Nanobody mutations against a winged helix-turn-helix transcriptional regulator

The target is a winged helix-turn-helix transcriptional regulator from Gemmatimonadota, and the binder is a nanobody.

Target sequence: MSGVPVESESPHVKETARMLRCLGHPVRLCILDLLERRGELTVGEIHDALDLEQAAASQHLNLMRDRGILARRKEGVNAYYRIGDDRALKVLACIRSGQP

Starting nanobody: EVQLQASGGGLVQAGGSLRLSCAASGSIFDNYLMAWYRQSPGKERELVAKSFKDYIFYADSVKGRFTISNDAAKNTVDLQMNSLKPEDTAVYYCNAFKMSYGIVDDDGNTVWGQGTQVTVSS

Co-folded model of the target and the binder:
């Protein structure tokens, strides 16, 4: 593992870069943190917990789902979001280990 | 299709221990995030612990007291609960979620087990 160069044309590197660009937003990092702590939540629960307008929360969640970072499931009339990508869990661990 | 069966609940005194087990009908160690949730009467269900490969997360209320672990031979995910408190009284549910890259929609990736009652008396 160590000493092997990262190739910029690798599909894995490109997908990881796309994921990191999506997570380069404070609201989306807060959504990740919230979902790690709570497991899964509806849009309503997320926008209430983060004090966001519902439309803004939906836009962030849809973008994160479109990038494969979050998974969505339906139960009745509710849509539940949860972290669906283990790389996002690693990003959170990195952020937390850098905190004072 | 994975199916889950939780067991190991019961009545214990405060300070005691219990071990919950979640048996799966299919392989759970390939790309499944396994979790324990709990729900007390009149409250919303809350995450207790979750595990995926070497990633482990505990709710603040149970850190240092509860341990989640996998047993590949038995195809189970266990929750060892030590130093139990009356506030740990709840129905405990296990959950499996199939982690994948890409867009994941609906139902086929999430499985809930039936609950097992834990009661901690003072």
């Amino acid at each position: 593992m160590s000493g092997v160069p990262v190739e910029s044309e690798s599909p894995h590197v490109k997908e990881t870069a796309r994921m990191l660009r999506c997570l380069g937003h404070p609201v989306r990092l807060c959504i990740l943190d919230l979902l790690e702590r709570r497991g899964e939540l509806t849009v309503g629960e997320i926008h209430d917990a983060l004090d966001l307008e519902q439309a803004a929360a939906s836009q962030h969640l849809n973008l994160m789902r479109d990038r494969g970072i979050l998974a969505r499931r339906k139960e009745g009339v509710n849509a539940y979001y949860r972290i669906g990508d283990d790389r996002a869990l690693k990003v959170l661990a990195c952020i937390r280990s850098g905190q004072p | 299709e994975v199916q889950l069966q939780a067991s190991g609940g019961g009545l214990v005194q405060a300070g005691g221990s219990l071990r919950l087990s979640c048996a799966a009908s299919g392989s759970i160690f390939d790309n499944y995030l396994m979790a324990w949730y709990r729900q007390s009467p009149g409250k919303e269900r809350e995450l207790v612990a979750k595990s995926f490969k070497d990633y482990i997360f505990y709710a603040d209320s149970v850190k240092g007291r509860f341990t989640i672990s996998n047993d590949a031979a038995k195809n189970t995910v266990d929750l060892q609960m030590n130093s139990l408190k009356p506030e740990d009284t709840a129905v405990y549910y296990c959950n499996a979620f199939k982690m994948s890259y890409g867009i994941v929609d609906d139902d086929g990736n999430t499985v809930w087990g039936q609950g097992t009652q834990v009661t901690v008396s003072s």

Every structure and every change in binding described here is computed, not measured: the changes reflect how a structure prediction model scores the interface of each variant. Residues are numbered sequentially along each chain shown, not by an antibody numbering scheme.

Problem: The reference, meaning the best design so far, is at first the starting nanobody. Val104 sits in its long CDR3 loop. What happens with tyrosine in place of Val104?

Solution: The design is predicted to bind worse, so the reference stays as it is. Val104 makes only slight contact with the target's Ala71 and Arg72, and Tyr104 does no better, just reaching Gly68. Meanwhile the binder's neighboring Asp105 loses its salt bridges to the target's Arg65 and Arg72. The larger side chain probably disturbs the loop around it.

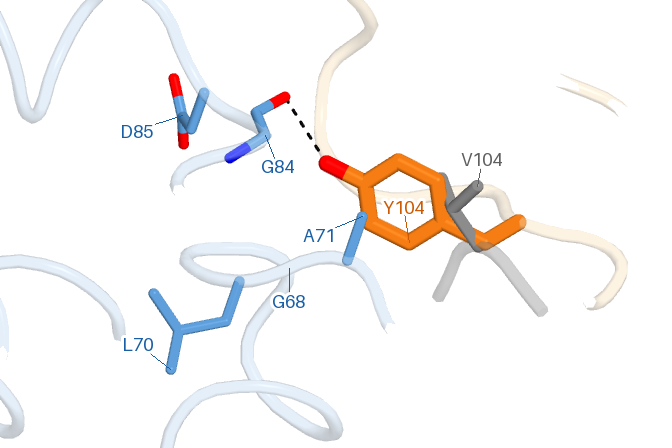
Tyrosine in place of Val104, with the target's Gly68, Leu70, Ala71, Gly84 and Asp85; the old side chain is gray, the new one orange and the target's residues blue. Only one of the repeated predictions is pictured each time, with dashes for its possible hydrogen bonds; the description keeps to bonds found in a majority of the models.

Problem: Two CDR3 positions change together: asparagine in place of Gly102 and aspartate in place of Val104. Does a more polar loop suit this site?

Solution: The calculation strongly disfavors this pair, and the reference is kept. In the reference, both residues touch the target only lightly. The variant has no reliable predicted placement, so there are no new contacts to interpret, and the two mutations can't be told apart.

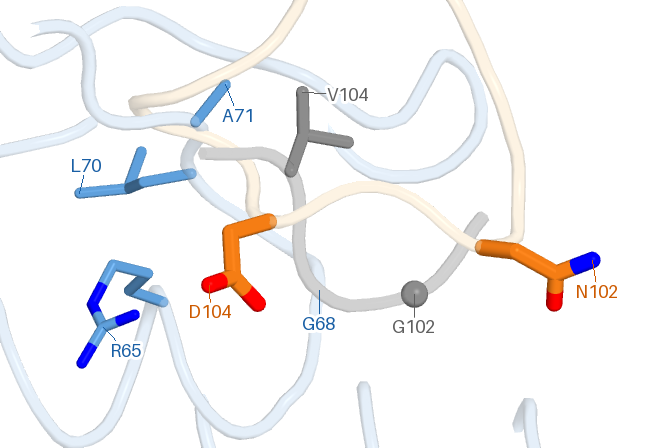
Asparagine in place of Gly102 and aspartate in place of Val104, laid onto the earlier design's pose, near the target's Arg65, Gly68, Leu70 and Ala71.

Problem: Now CDR3 receives two positive charges, with arginine in place of both Tyr101 and Val104. Can the target use them?

Solution: This design is predicted to bind better, and both arginines are carried forward into the new reference. Tyr101 rested against the target's Arg87; Arg101 forms salt bridges with Asp85 and Asp86, though it also sits near the like charge of Arg87. Arg104 settles against Arg65 and Asp66 and hydrogen-bonds to the backbone of Asp66, where Val104 had little contact. A likely reason is that positive side chains suit the acidic residues here, but the pair doesn't show which arginine matters more.

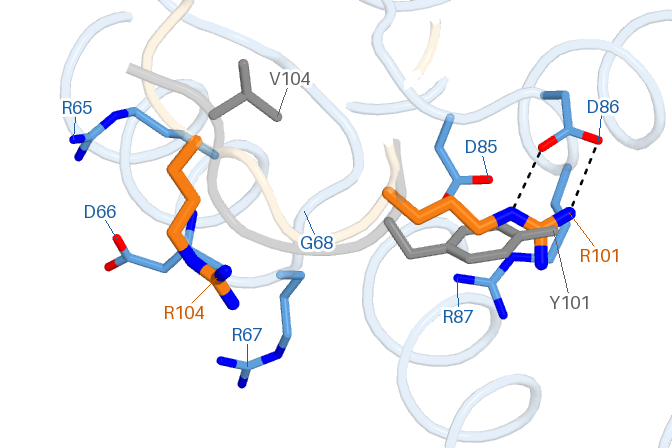
Arginine in place of Tyr101 and Val104, with the target's Arg65, Asp66, Arg67, Gly68, Asp85, Asp86 and Arg87.

Problem: Ile103 lies between the two new arginines. Does leucine in place of Ile103, the same size but a different shape, change anything?

Solution: Predicted affinity is about the same, and the reference keeps Ile103. Either side chain only grazes the target, Ile103 at Ala71 and Leu103 at Gly68. Around it, Arg104 loses its hydrogen bonds to Arg65, Asp66 and Arg72, while Asn95 gains one to Arg82 and Ser100 gains one to Gly84. These shifts may roughly cancel.

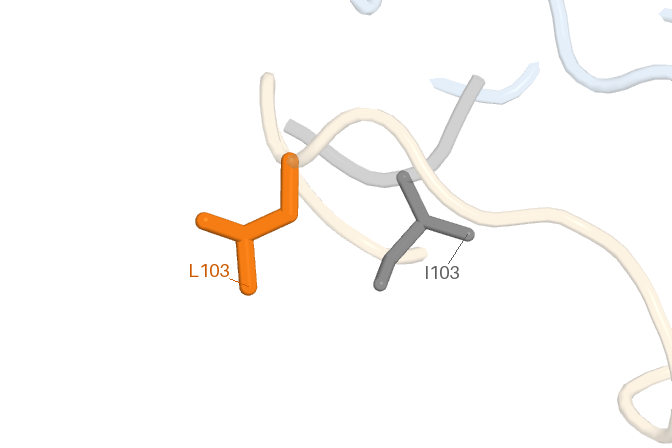
Leucine in place of Ile103, with the old binder laid onto the new pose and no target residue close enough to be drawn.

Problem: Two aromatic residues change at once: tryptophan in place of Tyr55 in CDR2 and tyrosine in place of Phe97 in CDR3. Does the interface accept other aromatics?

Solution: The design is predicted to bind far worse, and neither mutation is kept. In the reference, Tyr55 hydrogen-bonds to the target's Glu36 and packs against Glu36 and Leu89, while Phe97 packs against Arg82 and Gly84. The variant's placement is too uncertain to read, and this pair alone doesn't say which change is responsible.

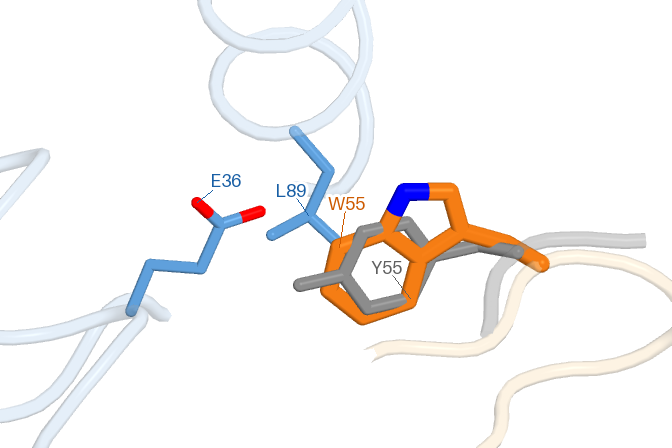
Tryptophan in place of Tyr55, laid onto the earlier design's pose, near the target's Glu36 and Leu89.

Problem: Asp106 is in the later half of CDR3, next to the target's Arg73. What does glycine in place of Asp106 do, given that it removes the side chain entirely?

Solution: The mutation is predicted to stabilize the complex, and Gly106 joins the reference. The backbone hydrogen bond between position 106 and the target's Arg72 survives, and the binder's Asp107 now packs against Arg73 as Asp106 did. Arg45, in the framework, gains a salt bridge with Glu75, although Asp105 loses its own with Arg65 and Arg72. Glycine's flexibility may let the loop settle into this arrangement.

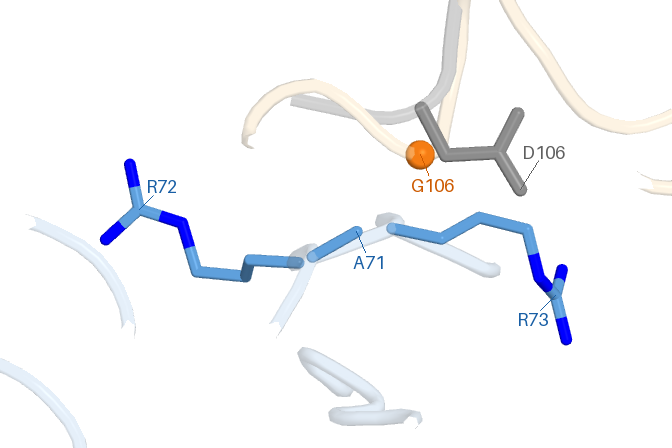
Glycine in place of Asp106, with the target's Ala71, Arg72 and Arg73.

Problem: Asp105 now only brushes the target's Ala71 and Arg72. Is its charge still needed, or will glutamine in place of Asp105 serve?

Solution: The calculation sees almost no difference, so Asp105 stays in the reference. Gln105 hydrogen-bonds to the backbone of the target's Gly84, but Arg45 loses its salt bridge with Glu75 and Arg104 loses hydrogen bonds to Arg65 and Asp66. The charge at 105 appears dispensable once its salt bridges are gone.

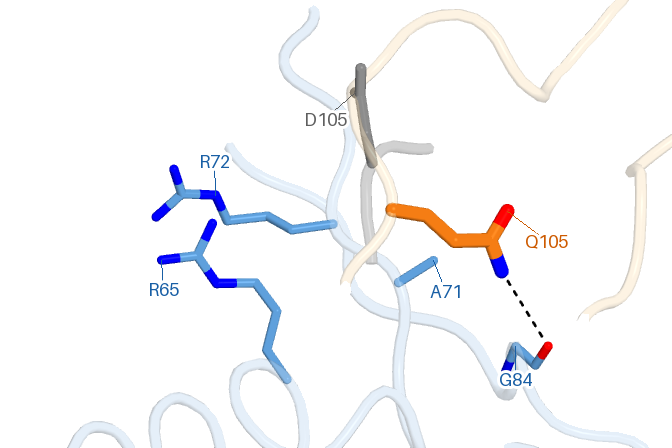
Glutamine in place of Asp105, with the target's Arg65, Ala71, Arg72 and Gly84.

Problem: Thr110, near the end of CDR3, packs against the target's Arg73. Does serine in place of Thr110, which removes one methyl group, matter?

Solution: Predicted affinity falls, and Thr110 is retained. Ser110 makes only light contact with Arg73 and Arg82, and the salt bridge between the binder's Arg45 and the target's Glu75 disappears. The missing methyl group probably accounts for the weaker packing.

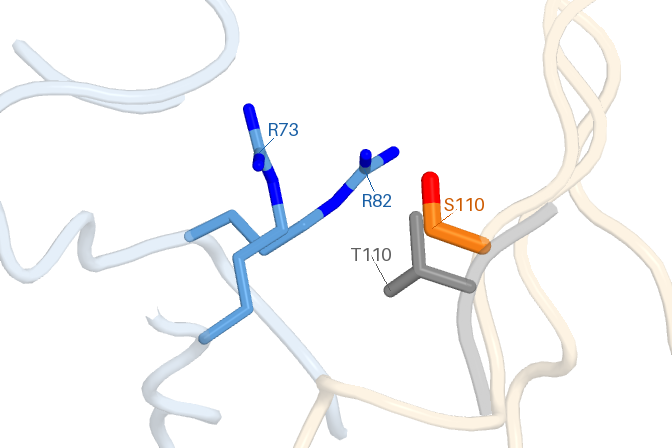
Serine in place of Thr110, with the target's Arg73 and Arg82.

Problem: Two hydrophobic CDR3 residues change together: valine in place of Met99 and leucine in place of Ile103. Can a shorter side chain at 99 hold on?

Solution: This design is predicted to bind far worse, and the reference is unchanged. Met99 packs against the target's Gly84, Asp85, Asp86 and Leu89, but the variant has no trustworthy pose to compare. Leucine at 103 made little difference on its own before Gly106 was in place, so suspicion falls on Val99, without proof.

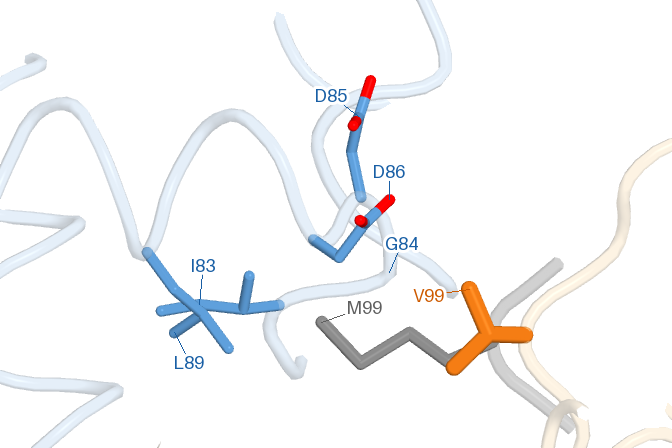
Valine in place of Met99, laid onto the earlier design's pose, near the target's Ile83, Gly84, Asp85, Asp86 and Leu89.

Problem: Valine replaces Met99 again, this time with asparagine in place of Asp107. What do the contacts show?

Solution: The pair is predicted to destabilize the complex, and neither mutation is adopted. Val99 keeps only the packing on the target's Asp86. Asn107 still hydrogen-bonds to the backbone of Lys74 and packs against Arg73 and Lys74, but it gives up a negative charge beside those two positive residues. The shorter side chain at 99 is a plausible cause, though the two effects aren't separated.

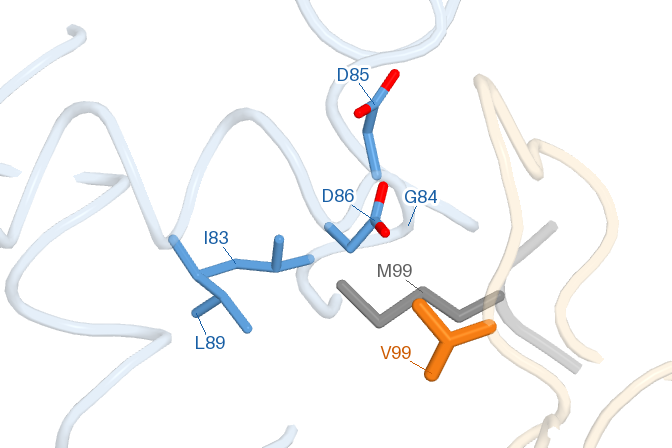
Valine in place of Met99, with the target's Ile83, Gly84, Asp85, Asp86 and Leu89.

Problem: What does tyrosine in place of Phe97 do alone, adding just one hydroxyl group to the ring?

Solution: Predicted affinity drops sharply, and Phe97 stays. Phe97 packs against the target's Ala71, Arg82 and Gly84, whereas Tyr97 keeps only Arg82. Arg45 also loses its salt bridge with Glu75. The added polar group seems poorly suited to this snug, largely nonpolar contact.

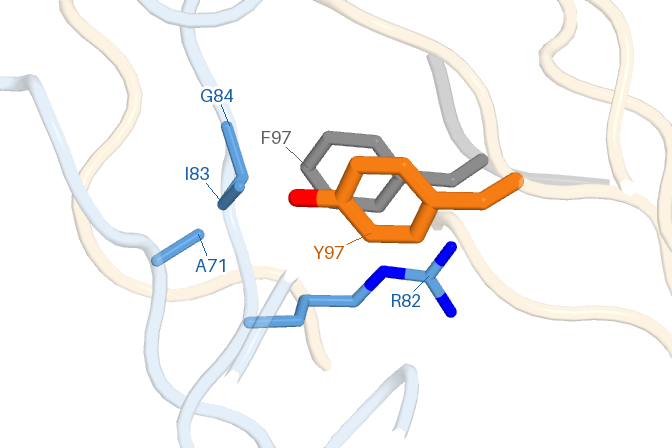
Tyrosine in place of Phe97, with the target's Ala71, Arg82, Ile83 and Gly84.

Problem: If a polar ring is one test of position 97, methionine in place of Phe97 is another: hydrophobic, but not aromatic. Is greasiness enough?

Solution: The calculation disfavors it heavily, and the reference stands. Met97 also packs only on the target's Arg82, losing Ala71 and Gly84. The whole pose shifts, and Arg45 loses its salt bridges with Glu40 and Glu75. A flexible chain probably can't replace the flat, rigid ring.

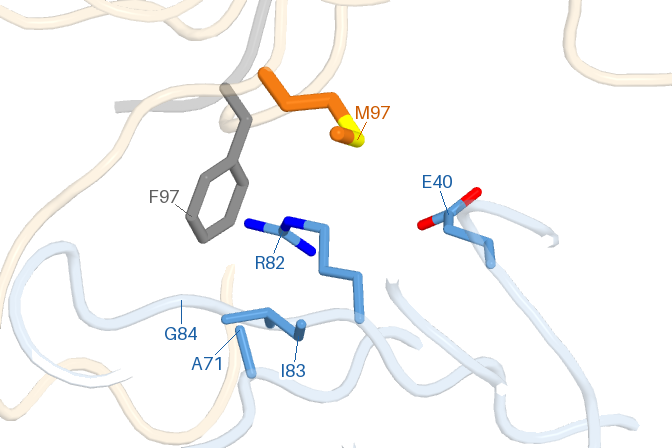
Methionine in place of Phe97, with the target's Glu40, Ala71, Arg82, Ile83 and Gly84.

Problem: Asp107 packs against the target's Arg73 and hydrogen-bonds to the backbone of Lys74. Could tryptophan in place of Asp107 gain more by its size?

Solution: It is predicted to bind worse, so Asp107 remains. Trp107 barely meets Arg73 and has lost the hydrogen bond to Lys74. New salt bridges form elsewhere, from Asp60 to Arg37 and from Asp105 to Arg65 and Arg72, but Arg45 loses those with Glu40 and Glu75. Bulk appears a poor substitute for a small, negative side chain here.

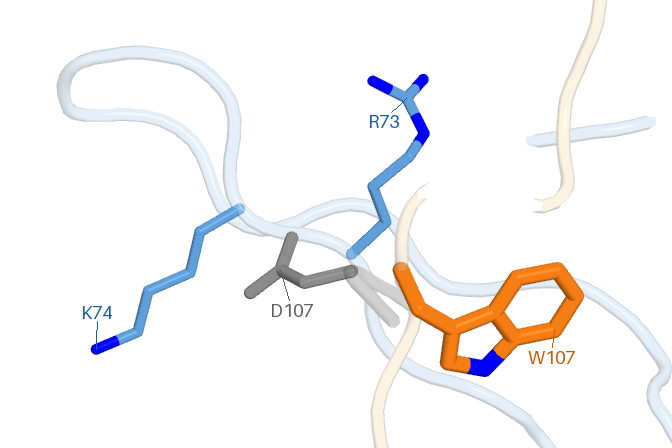
Tryptophan in place of Asp107, with the target's Arg73 and Lys74.

Problem: Position 97 is tried once more, with histidine in place of Phe97, a smaller and more polar ring. Can a hydrogen bond make up for lost packing?

Solution: Not according to the prediction, which ranks the design worse, and Phe97 is kept. His97 does hydrogen-bond to the backbone of the target's Ile83, but packs only on Arg82. Contacts with Ala71 and Gly84 are lost, as with tyrosine and methionine, which suggests that filling this spot matters more than one added polar contact.

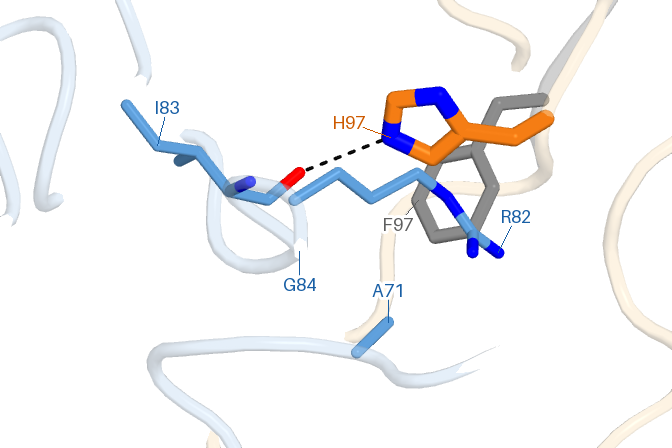
Histidine in place of Phe97, with the target's Ala71, Arg82, Ile83 and Gly84.

Problem: Tryptophan in place of Tyr55 returns, now paired with serine in place of Asp105. Does CDR2 accept the larger ring in this setting?

Solution: The complex is predicted to be far less stable, and both mutations are dropped. No dependable pose emerges, so the contacts offer no explanation. Since glutamine at 105 was tolerated, Trp55 is the likelier culprit, but serine is a different residue and the doubt remains.

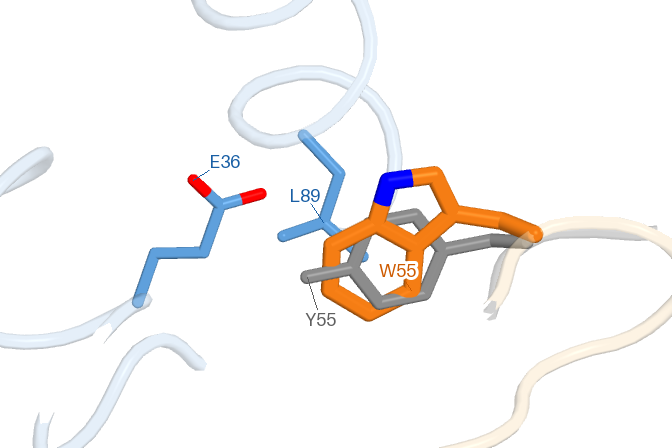
Tryptophan in place of Tyr55, laid onto the earlier design's pose, near the target's Glu36 and Leu89.

Problem: Arginine in place of Lys50 in CDR2 keeps the positive charge, while isoleucine in place of Asp107 in CDR3 removes a negative one. How does the pair fare?

Solution: Predicted affinity falls a long way, and the reference is unchanged. Arg50 reproduces the contacts of Lys50, packing on the target's Glu36 and hydrogen-bonding to its backbone. Ile107 scarcely touches Arg73 and loses the hydrogen bond to Lys74. The contacts therefore point toward position 107, though the arginine isn't cleared.

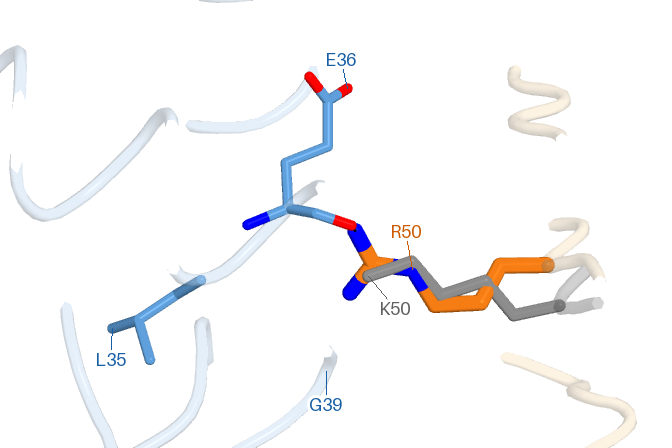
Arginine in place of Lys50, with the target's Leu35, Glu36 and Gly39.

Problem: Tyr55 hydrogen-bonds to the target's Glu36 and packs against Glu36 and Leu89. What if glutamate in place of Tyr55 puts a negative charge there?

Solution: The design is predicted to bind about as well as the reference, which keeps Tyr55. Glu55 has no lasting contact with the target, and Phe57 loses its packing on Glu36. In exchange, Lys50 forms a salt bridge with Glu36 and Tyr37 hydrogen-bonds to the backbone of Glu40. These gains may offset the losses.

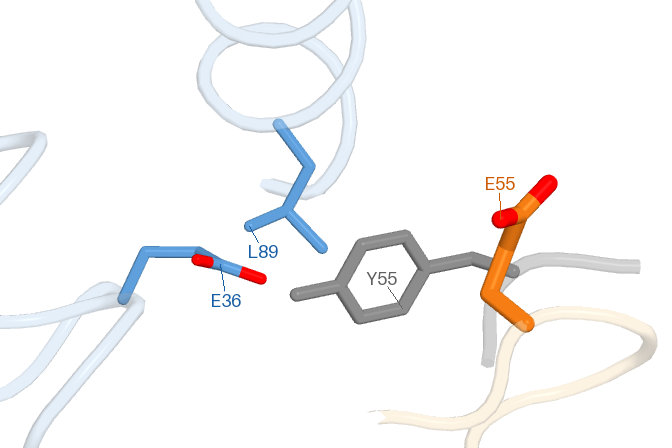
Glutamate in place of Tyr55, with the target's Glu36 and Leu89.

The best design overall is therefore the reference carrying Arg101, Arg104 and Gly106. It is predicted to bind far better than the starting nanobody, with moderate confidence in its modelled interface.

Final nanobody: EVQLQASGGGLVQAGGSLRLSCAASGSIFDNYLMAWYRQSPGKERELVAKSFKDYIFYADSVKGRFTISNDAAKNTVDLQMNSLKPEDTAVYYCNAFKMSRGIRDGDGNTVWGQGTQVTVSS

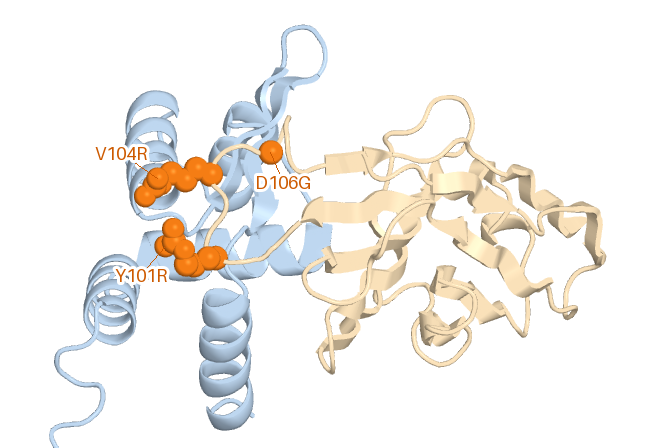
The whole final complex, with the target in pale blue, the binder in pale orange and the side chains that differ from the start as orange spheres.

What does this target want from a binder? The predictions most clearly favor phenylalanine at binder position 97, against the target's Ala71, Arg82 and Gly84. Tyrosine, methionine and histidine each lose part of that packing, so the spot appears to need a ring that is both full-sized and nonpolar. Next to it, a long hydrophobic side chain such as Met99 looks valuable, though valine was only tried in pairs.

Arginine at 104 suits the surface around Arg65 and Asp66, but it arrived together with Arg101, whose contacts with the target are absent from the final model. Glycine at 106 is favored by itself. At 107, a small acid fits beside Arg73 and Lys74; bulky tryptophan is disfavored, and isoleucine looks poor with less certainty. Thr110 is better left alone.

Other positions are more forgiving. Leucine at 103, glutamine at 105 and glutamate at 55 change little, while tryptophan at 55 is best avoided until it is tested alone. Arg45's salt bridges with Glu40 and Glu75 look useful, yet the one with Glu75 also vanishes in the neutral glutamine design, so a single lost contact is weak evidence.